Researcher: How does a binder grip a surface that is rich in lysine and arginine yet also exposes hydrophobic side chains? That is the problem posed by this site on the ribonuclease P protein component from Candidatus Schekmanbacteria.

The target is: MEKVNSLKPIERIKRNSEFKLVLGKGERVESGNLIFYFAENQLGFSRIGLSLSKKTGNAVKRNRIKRLIREVFRRKKKGFKKGYDIVVMCRKTIPEIKLTQMEIIFSRALSISKILQEENF

The starting minibinder, 82 residues long, is: DIEDEIKKAFFNGDFEKYAKLAKKYGYGVAILAAGPDDFDIIDIDLDELEKNPEKFKELAEAEKNGDFFVVLIPPDPPANAQ

In silico complex, binder last:
């Protein structure tokens, strides 16, 4: 049985002030028609907040894109150097994409922001 | 500096100028609020904001209640950005 789990409630950014802080202080990176903001936190774990405009698509498409973003976050968070608050926004239409494409988009933003732990040769 | 000029208009309460500058330089303006699952976002019609800045003044005053916040959004990348 495949279990695609599952952000803990504490891993979601829920408060306006916290979301706003990431937008104000965070490093902004654009990838794949998404806008990422990364801000270091002091929580010992990472969190993610999402905001998708209706321009992204209908409700079904928006819910699917949110699930993909959260799944990639869940898979990648153990590799982060520190605890980060991450905001992902979309204000325009996104083509139909699969998890592998979302992983590429997200990973590009992580690489640009130097969020992931590096391995030396 | 362009973004700082736009933000200064907002800080000074000159919402007509805020709208004019945002339009001129391709910035968006949106209202965000925490929802049950994610953050709701409503883009502000900058033509309407410029025409009726008094309604935006009411929204800016209501922001102090903490139920939502207003953000300035940088221009979208070009359609063929690499």
């Amino acid at each position: 049985m495949e279990k695609v789990n599952s952000l803990k409630p504490i891993e979601r950014i829920k408060r306006n002030s916290e979301f706003k802080l990431v937008l104000g202080k965070g490093e902004r990176v654009e990838s794949g028609n998404l806008i990422f903001y990364f801000a270091e936190n002091q929580l010992g774990f990472s969190r993610i907040g999402l905001s998708l405009s209706k321009k992204t698509g209908n409700a079904v498409k928006r819910n699917r894109i949110k699930r993909l973003i959260r799944e990639v976050f869940r898979r990648k968070k153990k590799g982060f150097k520190k605890g980060y608050d991450i905001v992902v926004m979309c204000r325009k239409t996104i083509p139909e994409i699969k998890l592998t494409q979302m992983e590429i988009i997200f990973s590009r933003a992580l690489s640009i922001s130097k969020i992931l732990q590096e391995e030396n040769f | 500096d362009i973004e700082d000029e736009i933000k200064k208009a907002f800080f000074n309460g000159d919402f007509e100028k805020y709208a004019k500058l945002a339009k001129k330089y391709g910035y968006g303006v949106a209202i965000l609020a925490a929802g049950p699952d994610d953050f709701d976002i409503i883009d502000i019609d900058l033509d309407e904001l410029e025409k009726n800045p008094e309604k935006f003044k009411e929204l800016a005053e209501a922001e102090k209640n903490g139920d939502f916040f207003v953000v300035l959004i940088p221009p979208d990348p070009p359609a063929n950005a690499q």

Modeller: Nothing here is measured, since every structure and every effect on binding comes from computation. Each mutant is compared with the template, the best binder so far.

Researcher: Binder Phe69, on strand 3, packs against the target's Asn16, Phe19 and Lys20. Does F69K damage binding?

Modeller: It does; predicted binding suffers. Lys69 touches target Asn16, Ser17 and Lys20 but not Phe19. It probably replaces the aromatic ring poorly, and brings positive charge near another lysine.

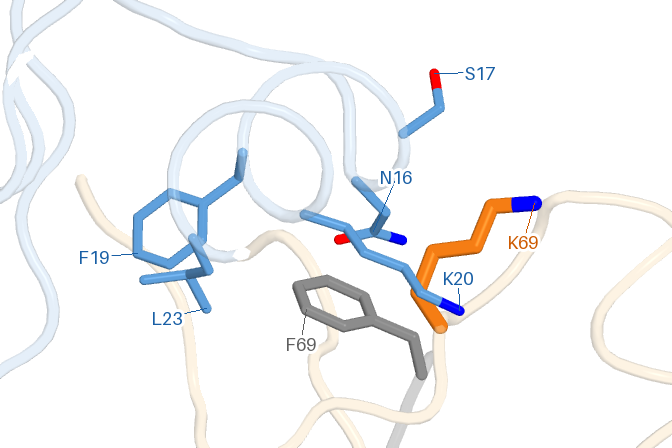
F69K beside target Asn16, Phe19 and Lys20, with the old side chain gray, the new one orange and target residues blue. In every panel, a dashed line is a polar contact in that particular model; the text goes by what most predictions agree on, which may be fewer bonds.

Researcher: On strand 2, binder Ile41 touches target Ser53, and Asp43 pairs with target Lys55 and Arg91. In a loop, Asp76 grazes target Lys92 and Pro77 meets target Glu30. Do I41V, D43A, D76Y and P77Q improve affinity?

Modeller: No, predicted affinity drops sharply, and no reliable complex emerges. Losing Asp43's salt bridges may contribute, but the changes can't be separated.

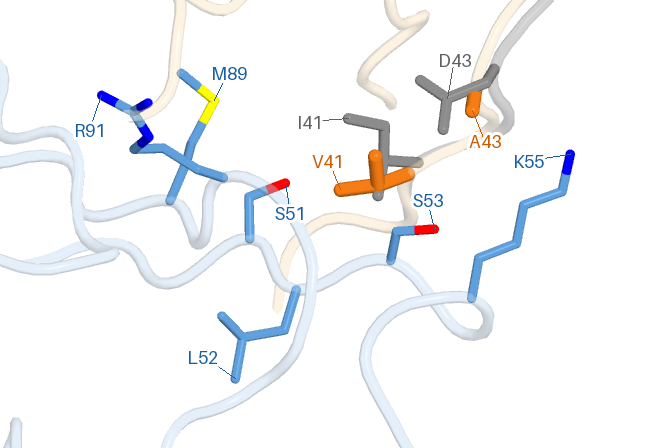
I41V and D43A near target Ser53, Lys55 and Arg91.

Researcher: Binder Phe39, on strand 2, lies against target residues Ile13 through Asn16 and Phe19. Glu63, on helix 4, pairs with target Lys20. Characterise F39H and E63A together with F69L and D76Y.

Modeller: Severely impaired binding is predicted, with no dependable placement. Replacing two interface phenylalanines at once plausibly costs too much packing.

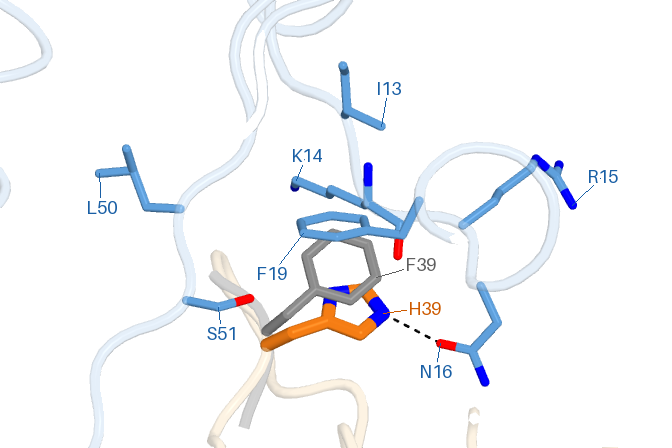
F39H among target Ile13, Lys14, Arg15, Asn16 and Phe19.

Researcher: Binder Leu32, on strand 1, rests on target Phe19. Could L32K tighten the hold?

Modeller: No, the predicted hold is far looser and the binder's position uncertain. This hydrophobic spot probably cannot accommodate a charge.

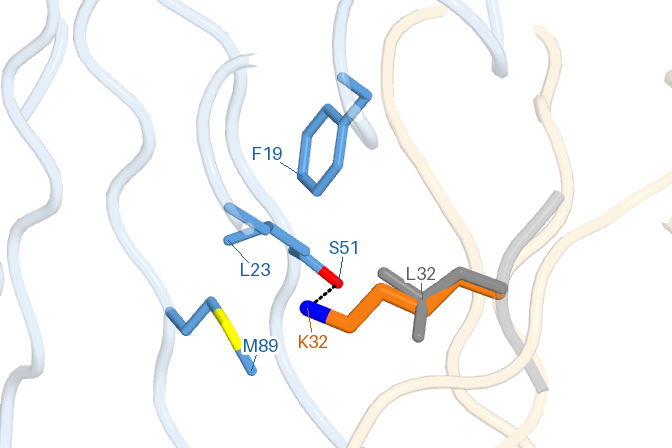
L32K near target Phe19, Leu23 and Met89.

Researcher: Is I41M an upgrade over the isoleucine that touches target Ser53?

Modeller: Yes, a predicted upgrade, and it becomes the template. Met41 packs against target Ser51 and Met89 as well as Ser53. Its longer, flexible chain seems to fill space that isoleucine cannot reach.

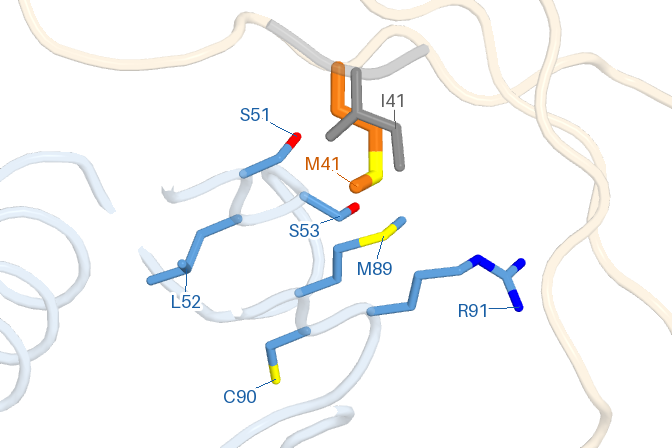
I41M beside target Ser51, Ser53 and Met89.

Researcher: Binder Gly28, on strand 1, grazes target Arg91, Asp40 on strand 2 grazes target Ser51, and the backbone of loop residue Gly66 hydrogen-bonds to target Asn16. Do G28S, D40E, M41F and G66E undermine the template?

Modeller: No, the mutant keeps pace in the predictions, and the template stays. Ser28 hydrogen-bonds to target Arg91, and Phe41 adds target Leu52 and Arg91. However, binder Asp43 trades target Arg91 for Lys55, so gains and losses may cancel.

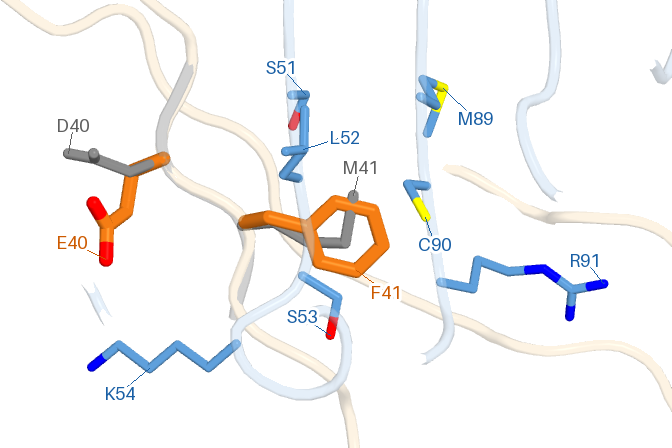
M41F and D40E near target Ser51, Ser53, Lys54 and Met89.

Researcher: The backbone of binder Ala34, on strand 1, bonds to target Asn16, which loop residue Phe68 only brushes. Do A34S and F68L, with G28E and D40E, damage binding?

Modeller: They don't; predicted binding improves, and all four enter the template. Glu28 forms salt bridges with target Lys55 and Arg91, while Ser34 adds a hydrogen bond to the backbone of target Lys14. Those are the likeliest contributors, as Glu40 and Leu68 remain marginal.

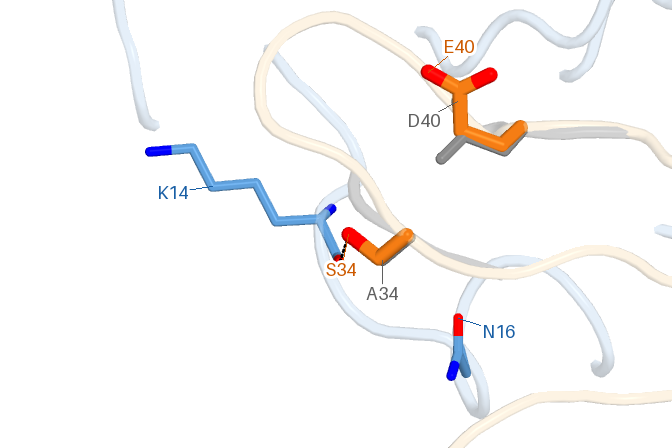
A34S and D40E, with target Lys14 and Asn16.

Researcher: Binder Val71, on strand 3, now touches target Leu23. Does V71Y improve affinity?

Modeller: No, predicted affinity is steady, so it isn't kept. Tyr71 adds target Met89 and a hydrogen bond to target Tyr37, perhaps offset by binder Leu32 leaving target Phe19.

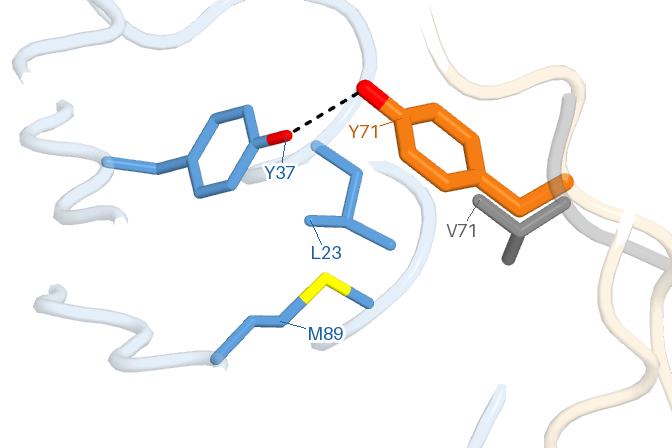
V71Y beside target Leu23, Tyr37 and Met89.

Researcher: Binder Phe15, on helix 2, has no lasting target contact. Characterise F15Y.

Modeller: Predicted binding is unchanged. The tyrosine also stays clear of the target, so its hydroxyl presumably finds no partner there.

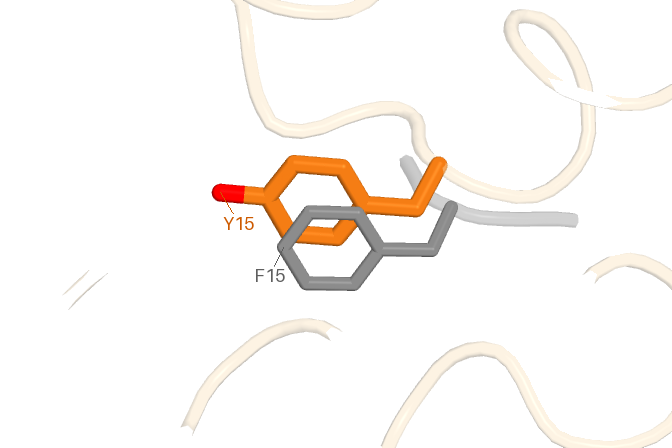
F15Y, with no target residue close enough to draw.

Researcher: In a binder loop, Asp37 pairs with target Arg12, Lys66 and Arg70, while Asp38 touches target Leu50 and pairs with Lys66. Could D37R and D38E, plus S34G and E63A, tighten the hold?

Modeller: No, a far looser hold is predicted, without a credible arrangement. Arginine facing three positive side chains is the obvious suspect, though Ser34's hydroxyl and Glu63's charge go too.

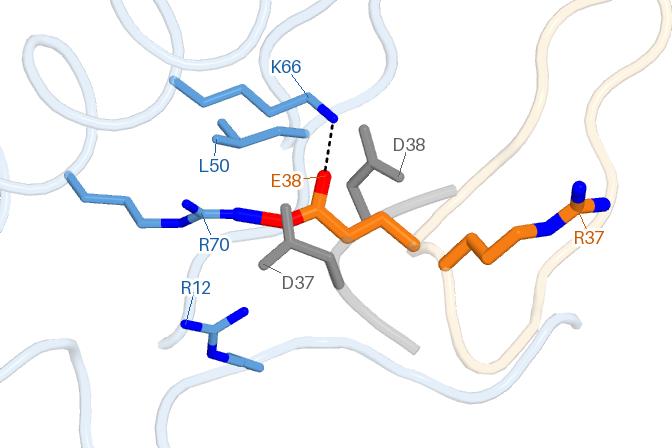
D38E and D37R near target Arg12, Leu50, Lys66 and Arg70.

Researcher: Binder Leu59, on helix 4, makes no steady contact, Val71 touches target Leu23, and Asp76 now pairs with target Lys92. Are L59V, V71Y and D76S an upgrade?

Modeller: Yes, a predicted upgrade, and all three join the template. Tyr71 packs on target Leu23, Tyr37 and Met89 and hydrogen-bonds to Tyr37. Ser76 bonds to target Glu30, and binder Pro74's backbone to target Arg28. V71Y alone was neutral, so the gain apparently needs another change, perhaps removing an acid near Glu30.

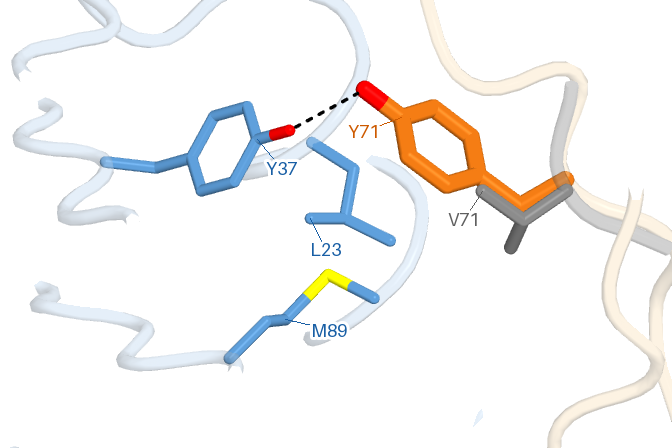
V71Y with target Leu23, Tyr37 and Met89.

Researcher: Binder Ile31 and Pro36 lack steady contacts, whereas Met41 and Tyr71 both reach target Met89. Do I31T, P36S, M41F and Y71V undermine the template?

Modeller: Yes, predicted binding weakens. Phe41 adds target Leu52, but Val71 hardly reaches target Leu23 and loses Tyr37 and Met89. That lost coverage may matter, though position 71 isn't isolated here.

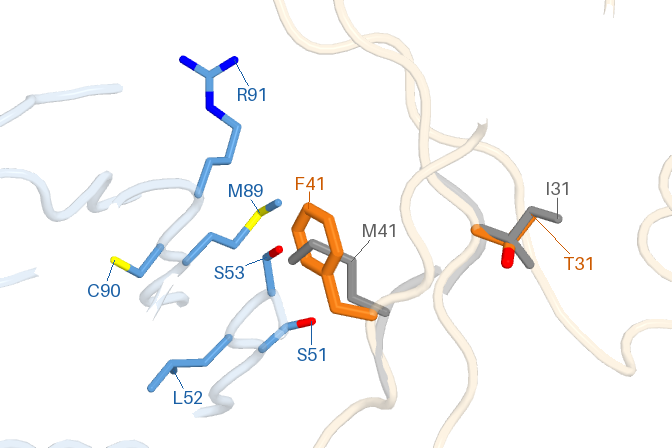
M41F and I31T, with target Ser51, Leu52, Met89 and Arg91.

Researcher: Binder Leu32 now only skims target Phe19 and its surroundings. Does L32F damage binding?

Modeller: It does; predicted binding suffers. Phe32 packs on target Phe19, Ser51 and Met89, but binder Tyr71 loses its packing on target Tyr37 and Met89. The larger ring probably crowds it.

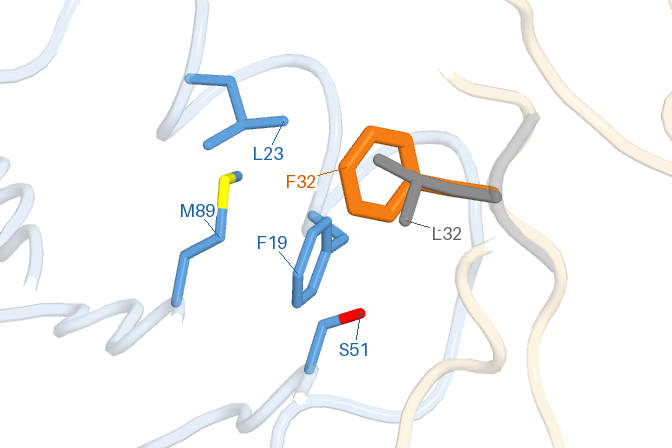
L32F among target Phe19, Leu23, Ser51 and Met89.

Researcher: Binder Phe39 still covers target Ile13 through Asn16, Asp43 pairs with target Arg91, Leu68 brushes target Asn16, and Ser76 bonds to target Glu30. Do F39T, D43N, L68F and S76G improve affinity?

Modeller: No, predicted affinity drops steeply. Thr39 keeps its backbone bonds to target Leu50 and Ser51 but abandons Ile13 through Asn16. The salt bridge at 43 and hydrogen bond at 76 also vanish. Backbone pairing evidently cannot make up for these losses.

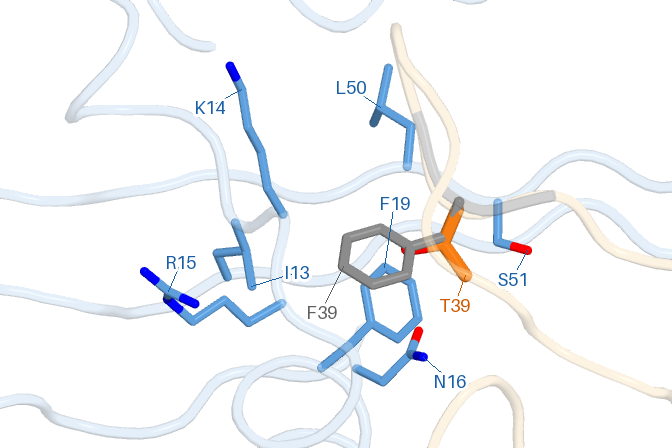
F39T near target Ile13 through Asn16, Phe19 and Leu50.

Researcher: Binder Glu28 and strand 3's Ile73 touch target Arg91, Asp38 pairs with target Lys66, and Glu40 skims target Ser51. Characterise E28N, D38R, E40K and I73L.

Modeller: Greatly impaired binding is predicted, with no trustworthy complex. Three acids disappear and two positive charges arrive, which this basic surface probably repels.

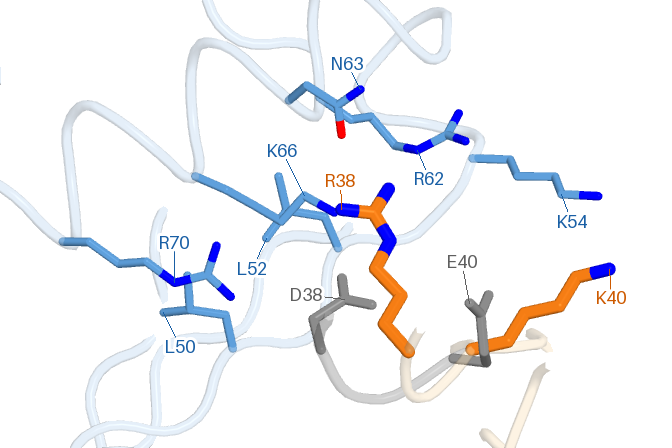
D38R and E40K, laid onto the template's pose, near target Lys54, Arg62, Lys66 and Arg70.

Researcher: Binder Asp37 holds three basic target residues, Phe39 lies along target Ile13 through Asn16, and Ser76 bonds to target Glu30. Could D37E, F39Y and S76L tighten the hold?

Modeller: No, the predicted hold is looser. Tyr39 adds hydrogen bonds to the target backbone at Ile13, Lys14 and Arg15, but Glu37 loses all three salt bridges and Leu76 merely packs on target Glu30. Glutamate may be too long for that cluster.

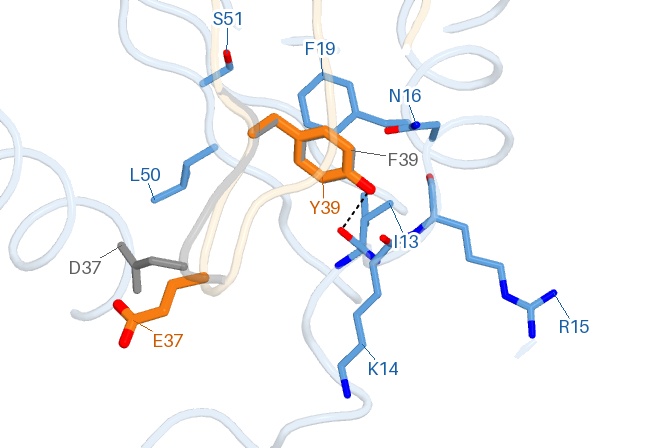
F39Y and D37E, with target Ile13, Lys14, Arg15 and Phe19.

Researcher: Binder Glu28 pairs with target Arg91, Pro36 has no steady partner, Asp37 retains its salt bridges, and Phe69 spans target Asn16, Phe19, Lys20 and Leu23. Are E28Y, P36V, D37E and F69Y an upgrade?

Modeller: No, a large predicted downgrade. Tyr28 packs on target Arg91 without a salt bridge, Glu37 keeps only target Arg12, and Tyr69 only target Asn16. Binder Ser34 also loses its hydrogen bonds, so the damage is probably shared.

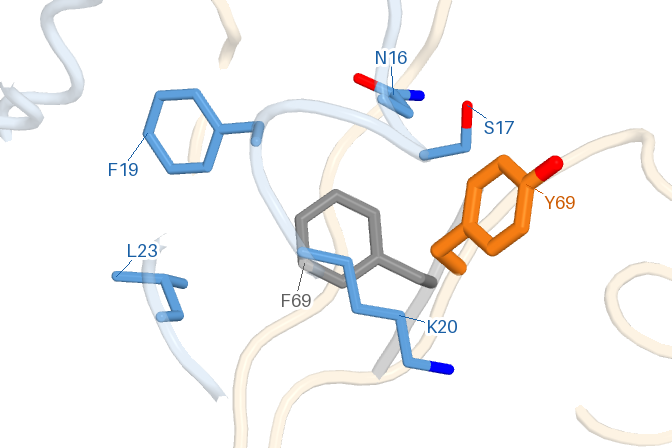
F69Y near target Asn16, Phe19, Lys20 and Leu23.

Researcher: Binder Asp38 packs on target Leu50 and Lys66, with a salt bridge to the lysine. Does D38V undermine the template?

Modeller: No, it keeps pace in the predictions, and the template stays. Val38 preserves both packing contacts, suggesting that the salt bridge is dispensable.

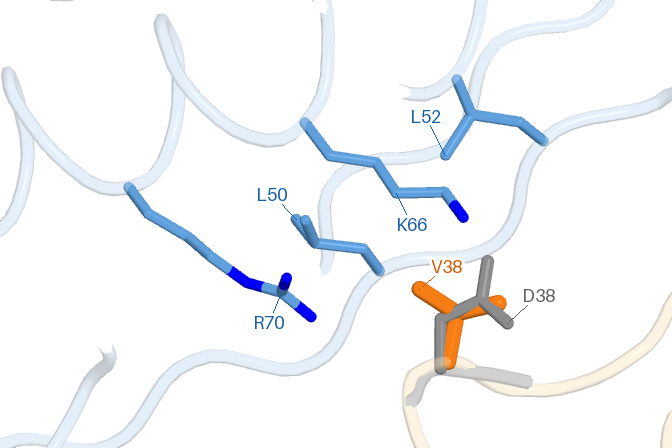
D38V beside target Leu50 and Lys66.

Researcher: Which design is best overall?

Modeller: The template carrying G28E, A34S, D40E, I41M, L59V, F68L, V71Y and D76S. It is predicted to bind far better than the start, with a confidently modelled interface.

Its sequence is: DIEDEIKKAFFNGDFEKYAKLAKKYGYEVAILASGPDDFEMIDIDLDELEKNPEKFKEVAEAEKNGDLFVYLIPPSPPANAQ

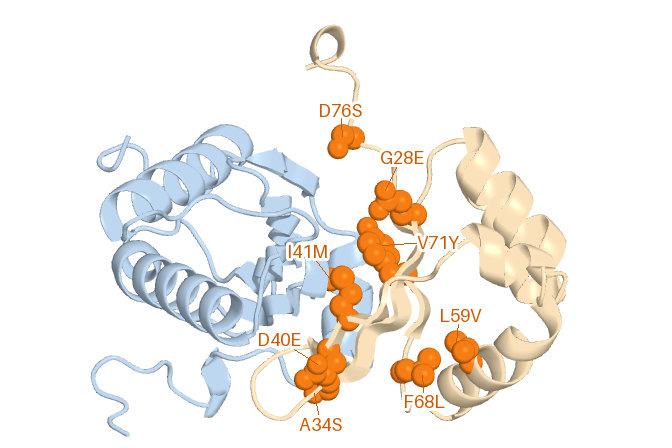
The final complex, with the target pale blue, the binder pale orange and side chains that differ from the start as orange spheres.

Researcher: What does this target want from a binder?

Modeller: The predictions favor a hydrophobic centre ringed by acids. On the binder, that means aromatic rings at 39 and 69 against target Phe19, methionine at 41 reaching target Met89, and leucine at 32. Tyr71 and Ser76 do well together, and Ser34 offers a hydrogen bond to the target backbone. Aspartate at 37 suits the target's Arg12, Lys66 and Arg70, while acids at 28 and 43 suit its Arg91. Position 38 tolerates valine.

The predictions argue against lysine at 32 or 69 and extra bulk at 32. On evidence from combined changes only, they also disfavor shrinking 39, lengthening Asp37 and making the acidic loop positive.